Researcher: The target is a hemerythrin-like domain-containing protein from Myxococcia. Its site is mostly helical, a nonpolar patch bordered by charged and polar residues, and the binder is a 63-residue minibinder.

Target sequence: MAHSLQRIRVEDDEREEQMSDEPLMPSEVRRKVLSQHREIEQMLSELEAGVAHLGDGSVDAGQVKRAAYALRGILELHMNFEETHMVPAINDADGFGPERVRHLHSEHADQRRELDRLVDQIREASSADDLKGSVTKLAAMLRKDIEEEERDYVNEKLLRDHIMPSDTFGG

Starting binder: MKISEAFKKLLKILVKIYARVIKENGDPDDPDVQIIKRAVKEYAEYLGVEFIEDPEEFLKELE

Modeller: The complexes are modelled, so every structure and binding outcome is a prediction rather than a measurement. Binder helix 1 lays F7, L10, L14 and I17 along the patch, while helix 2 runs beside the target stretch from G62 to N80. Each design is compared with the baseline, the best binder so far.

Researcher: Binder Y43 rests against target R66 and A67. What is the net effect of Y43->F on binding?

Modeller: A predicted net gain, so F43 enters the baseline. The ring keeps both partners, and binder L10 trades target E46 for A67. Tyrosine's hydroxyl may be costly to shield from water here.

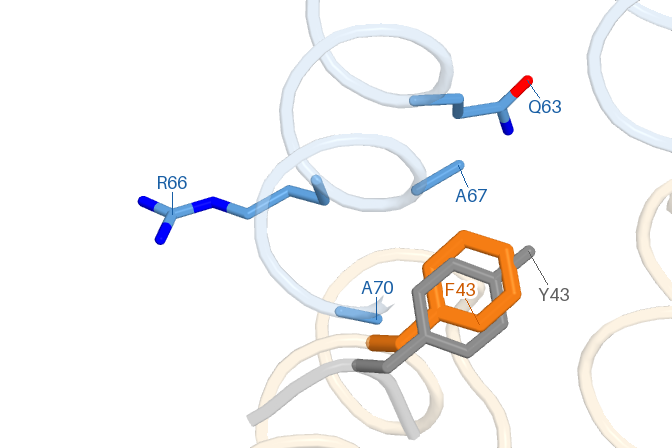
Y43->F is shown near target Q63, R66, A67 and A70, with the old side chain gray, the new one orange and target residues blue. Each close-up shows one of several predicted models, with close polar atoms joined by dashes; the text goes by what most predictions agree on, which may be fewer bonds.

Researcher: Binder N25 has no lasting target contact. Does the N25->E variant retain less affinity than the baseline?

Modeller: No, predicted affinity is about the same, and the baseline stays. Glutamate finds no partner either, which probably explains why its charge matters little.

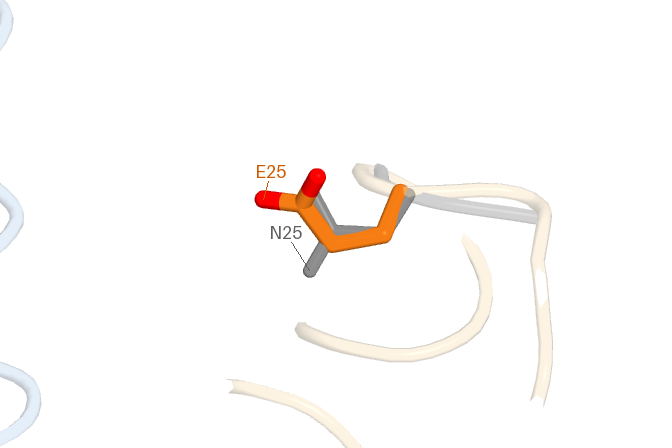
N25->E is shown with no target residue near enough to draw.

Researcher: Binder A6 touches target E46 and A49, R20 pairs with target E39, F43 meets target R66 and A67, and L47 meets target Q63. Could A6->K + R20->K + F43->S + L47->Q cost the binder some grip?

Modeller: Yes, the predicted grip loosens. Binder K20 keeps the salt bridge, but K6 holds only target A49, Q47 merely grazes its partner and S43 loses steady contact. Removing the ring is a plausible cause, though it isn't isolated.

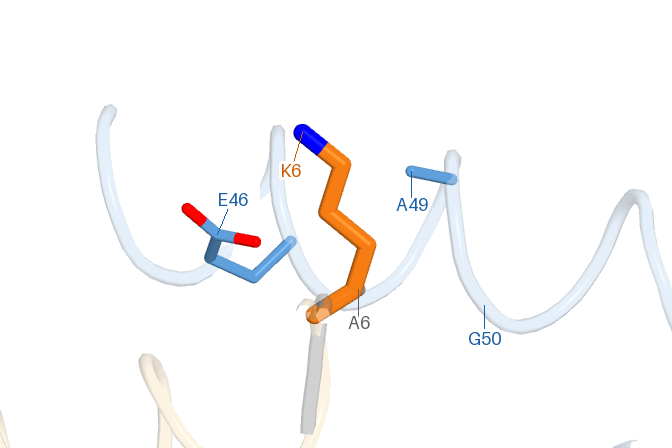
A6->K is shown beside target E46, A49 and G50.

Researcher: Binder F7 nestles among target L47, G50, V59, Q63, V64 and A67. Say what F7->Y does to the interaction.

Modeller: It loosens the modelled interaction. The tyrosine hydrogen-bonds to the backbone of target L47 and reaches E46, but loses V59. In this largely nonpolar pocket, the new bond probably fails to repay burying a hydroxyl.

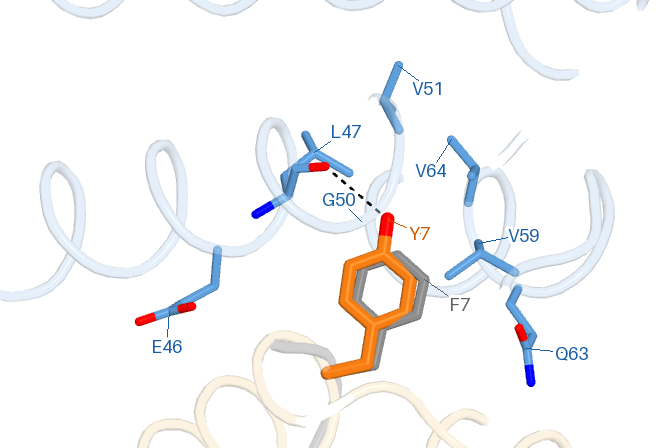
F7->Y is shown among target E46, L47, G50, V59, Q63 and V64.

Researcher: Binder I17 touches target E39 and I74, E24 pairs with target K32, I35 meets target G73 and E76, and L47 meets target Q63. What is the net effect of I17->N + E24->Y + I35->E + L47->N?

Modeller: A net loss in predicted binding. The binder shifts, and its N17, E35 and N47 hydrogen-bond to target E39, Y69 and Q63 respectively. These bonds apparently cannot replace three nonpolar side chains and a salt bridge.

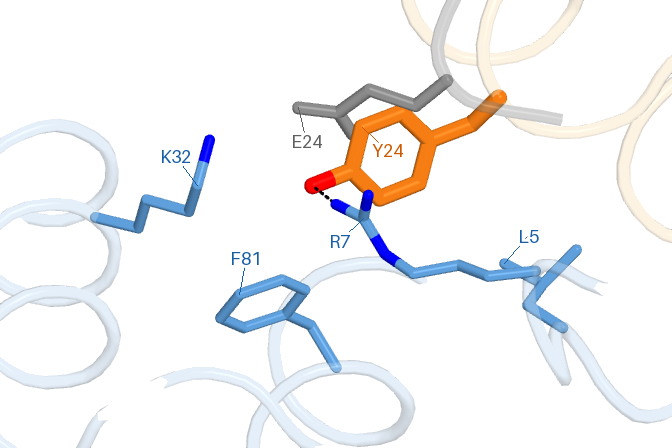
E24->Y is shown with target L5, R7, K32 and F81.

Researcher: Binder S4 grazes target S58 and V59, K23 has no steady partner, and I35 and L47 sit as before. Does S4->N + K23->T + I35->V + L47->M leave less affinity?

Modeller: No, computed affinity is roughly unchanged, and none of these is kept. Binder N4 rests on target V59, V35 keeps target G73 and M47 keeps target Q63. Positions 35 and 47 seem to tolerate modest nonpolar swaps.

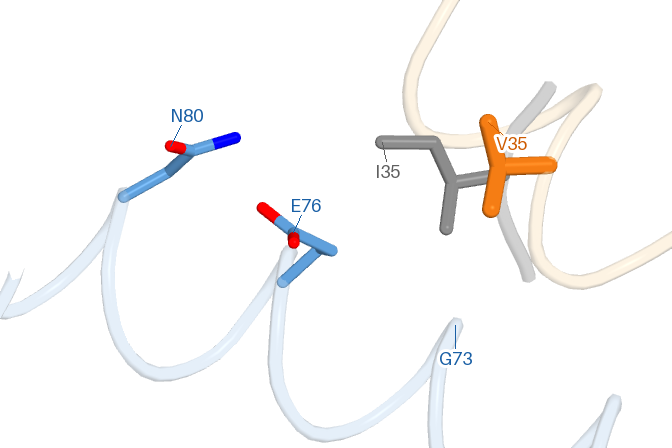
I35->V is shown near target G73, E76 and N80.

Researcher: Binder A6 touches target E46 and A49, F7 fills its pocket, Y46 lies on target G62, Q63 and R66, and L47 adjoins target Q63. Could A6->D + F7->N + Y46->D + L47->T weaken the grip?

Modeller: Yes, the predicted grip loosens greatly. Binder N7 retains only target Q63, while D46 and T47 touch only target R66. Emptying the pocket likely contributes, though the other mutations may share the blame.

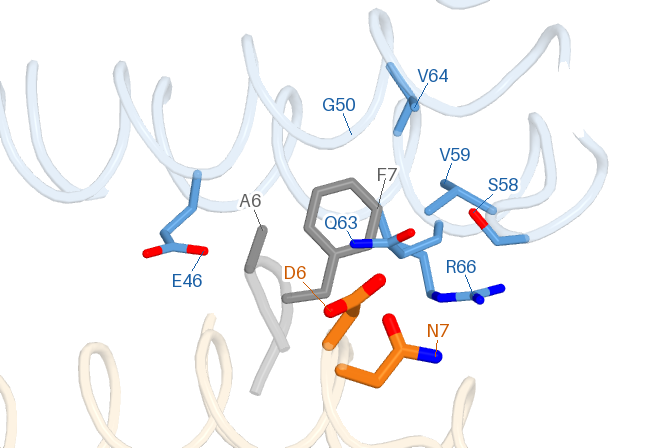
F7->N and A6->D are shown with target E46, G50, V59, Q63 and V64.

Researcher: Binder L14 covers target M43, A70 and I74, and V21 brushes target L77. Binder A6 still meets target E46 and A49, and I17 target E39 and I74. Say what A6->Q + L14->Q + I17->H + V21->S does.

Modeller: It loosens the predicted interaction sharply. The binder shifts, with Q6, Q14 and H17 hydrogen-bonding to target E46, the A67 backbone and E39 respectively. Polar groups now lie over target M43 and I74, which probably prefer hydrocarbon neighbours.

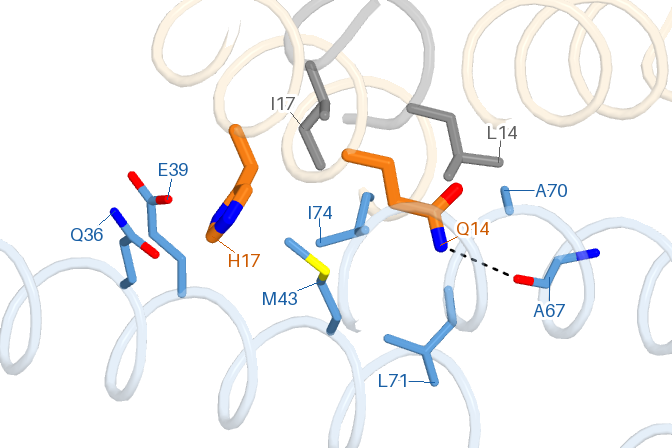
I17->H and L14->Q are shown near target Q36, E39, M43, A67, A70 and I74.

Researcher: Binder F43 lies against target R66 and A67. What is the net effect of F43->W?

Modeller: A large net loss in computed binding. Tryptophan keeps both partners and binder Y46 gains hydrogen bonds, but binder A6 loses target E46 and A49, and F7 loses target L47. The bulkier ring may disturb the seating of helix 1.

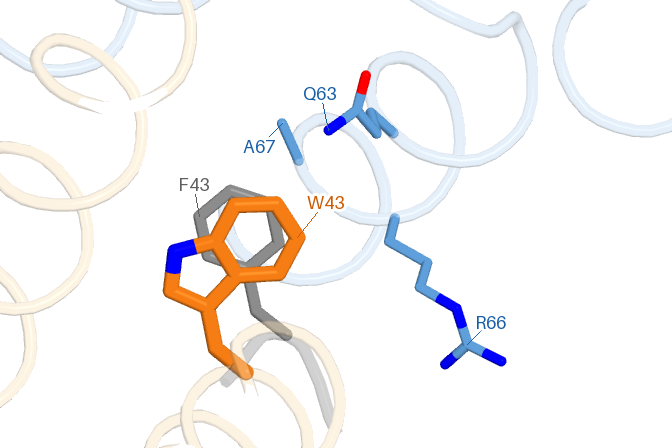
F43->W is shown beside target Q63, R66 and A67.

Researcher: Binder Y46 and L47 lie around target Q63, A6 touches target E46 and A49, and K23 is free. Does the A6->L + K23->A + Y46->W + L47->M variant retain less affinity?

Modeller: Yes, it is predicted to retain less. Binder W46 keeps the tyrosine's partners, but L6 loses target E46, M47 only skims target Q63, and F7 loses target L47 and G50. Added bulk nearby may ease F7 away from its pocket.

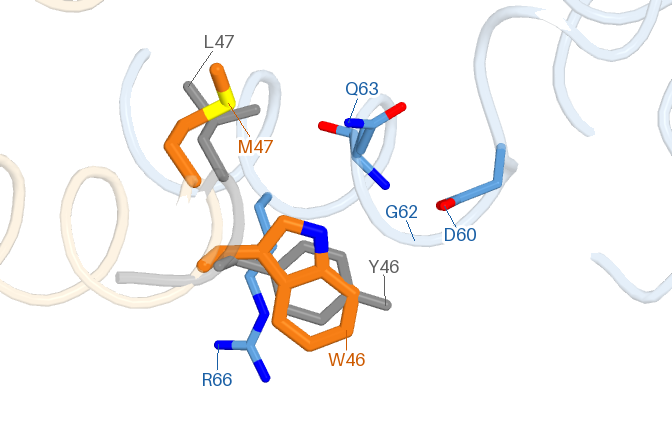
Y46->W and L47->M are shown with target D60, G62, Q63 and R66.

Researcher: Binder L10 touches target M43 and A67, with A6 on target E46 and A49, I17 on target E39 and I74, and F43 on target R66 and A67. Could A6->R + L10->Y + I17->L + F43->L cost some grip?

Modeller: Yes, the modelled grip is far looser. The binder moves, carrying Y10 to target I74 and L77 and L17 to target N80, while L43 scarcely reaches target A70. Together the mutations seem to spoil the original fit.

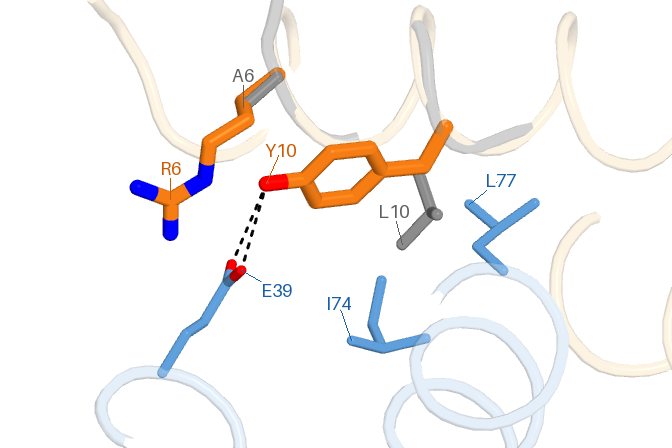
L10->Y and A6->R are shown near target E39, I74 and L77, with the old binder laid onto the new pose.

Researcher: Binder R20 and E24 form salt bridges with target E39 and K32. Binder D32 touches target L77 and hydrogen-bonds to N80, and binder Y46 covers target G62, Q63 and R66. Say what R20->E + E24->Y + D32->E + Y46->Q does.

Modeller: It loosens the computed interaction. In a shifted pose, binder E20 pairs with target K32, Y24 gains several neighbours and Q46 keeps the old ones, but E32 approaches target E76. That repulsion and the loss of the original bridges may outweigh the gains.

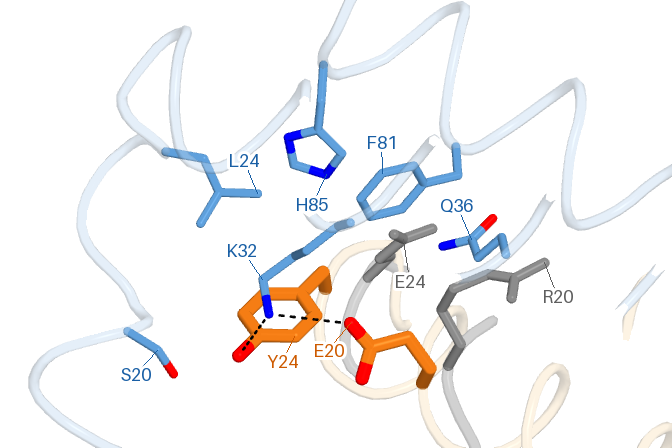
E24->Y and R20->E are shown near target L24, K32, F81 and H85, with the old binder superimposed on the new pose.

Researcher: Binder I13 touches target Q42 and M43, D32 meets target L77 and N80, and binder K16 and E63 lack steady partners. What is the net effect of I13->R + K16->R + D32->N + E63->N?

Modeller: Essentially no net effect is predicted, so the baseline stands. Binder R13 adds a salt bridge to target E46, while binder L14 loses target M43 and binder I36 loses target I74. Gains and losses may cancel.

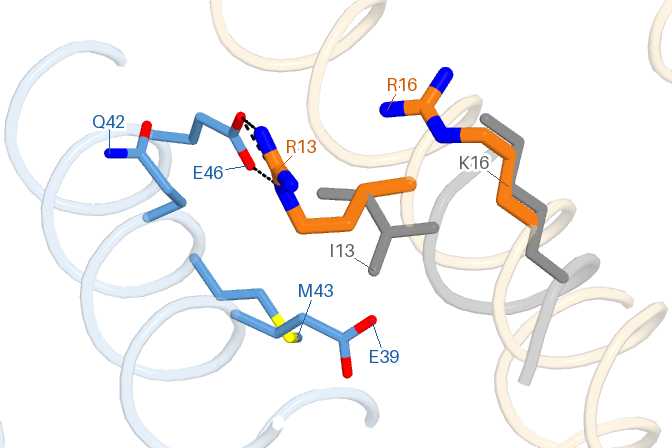
I13->R and K16->R are shown with target E39, Q42, M43 and E46.

Researcher: Does D32->N alone, at that contact with target L77 and N80, leave less affinity?

Modeller: No, expected affinity is about the same, and the baseline keeps D32. Asparagine preserves the packing and the hydrogen bond, suggesting that the charge is dispensable.

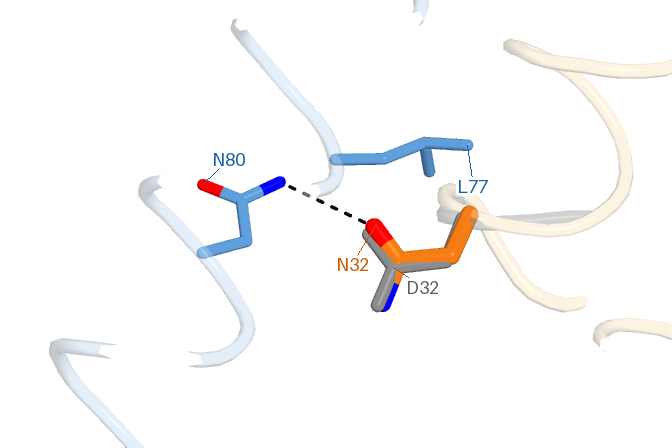
D32->N is shown beside target L77 and N80.

Researcher: Binder F7 occupies its pocket, L14 and I17 share target I74, and D32 bonds to target N80. Could F7->K + L14->R + I17->E + D32->M cost some grip?

Modeller: Yes, the predicted grip loosens severely. The binder docks differently, with K7 paired to target E46, R14 paired to target E39 and E17 out of steady contact. The new charges probably favor the acidic rim over the nonpolar patch.

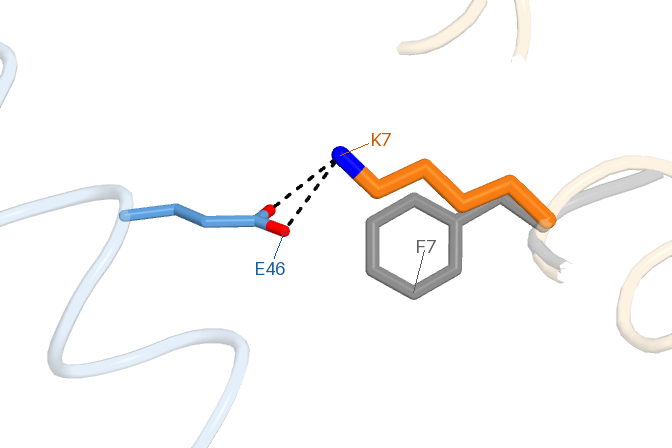
F7->K is shown with target E46, with the old binder overlaid on the new pose.

Researcher: Binder K8 has no steady partner, L10 touches target M43 and A67, I13 meets target Q42 and M43, and Y46 covers target G62, Q63 and R66. Say what K8->L + L10->F + I13->R + Y46->A does.

Modeller: It tightens the predicted interaction, and all four mutations join the baseline. Binder F10 adds target E46 and A70, and R13 adds target E39 and a salt bridge to E46. Binder A46 still touches target Q63 and R66, with a backbone hydrogen bond to Q63, while L8 stays free. Fuller packing by F10 is a plausible reason, since R13 brings no gain in its earlier combination, but no mutation is isolated.

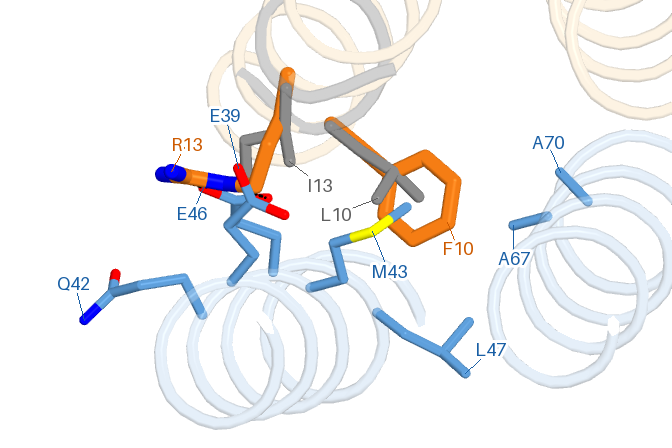
L10->F and I13->R are shown among target E39, Q42, M43, E46, A67 and A70.

Researcher: Which design is best overall?

Modeller: That one, carrying K8->L + L10->F + I13->R + Y43->F + Y46->A. It is predicted to bind far better than the start, with a confidently modelled interface.

Final binder: MKISEAFLKFLKRLVKIYARVIKENGDPDDPDVQIIKRAVKEFAEALGVEFIEDPEEFLKELE

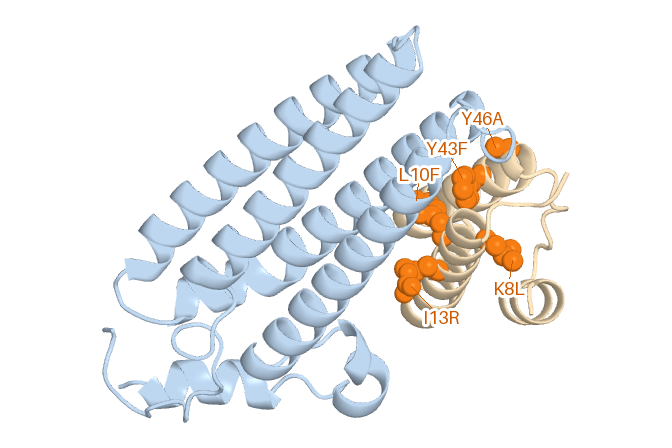
The whole final complex is shown with the target pale blue, the binder pale orange and side chains that differ from the start as orange spheres.

Researcher: What does this target want from a binder?

Modeller: The predictions favor a nonpolar core: binder F7 in the pocket by target L47, V59 and V64, binder F10, L14 and I17 across target M43, A70 and I74, and binder F43 against target R66 and A67. Single mutations give the firmest evidence, with phenylalanine beating tyrosine at binder position 7, and both tyrosine and tryptophan at 43.

Around that core, the favored design pairs binder R13, R20, E24 and E42 with target E46, E39, K32 and R66 respectively. Binder position 32 accepts aspartate or asparagine, and 46 can be small in the final combination. The predictions argue against polar or charged residues in the core, bulk that unseats F7, and trading nonpolar packing for extra hydrogen bonds.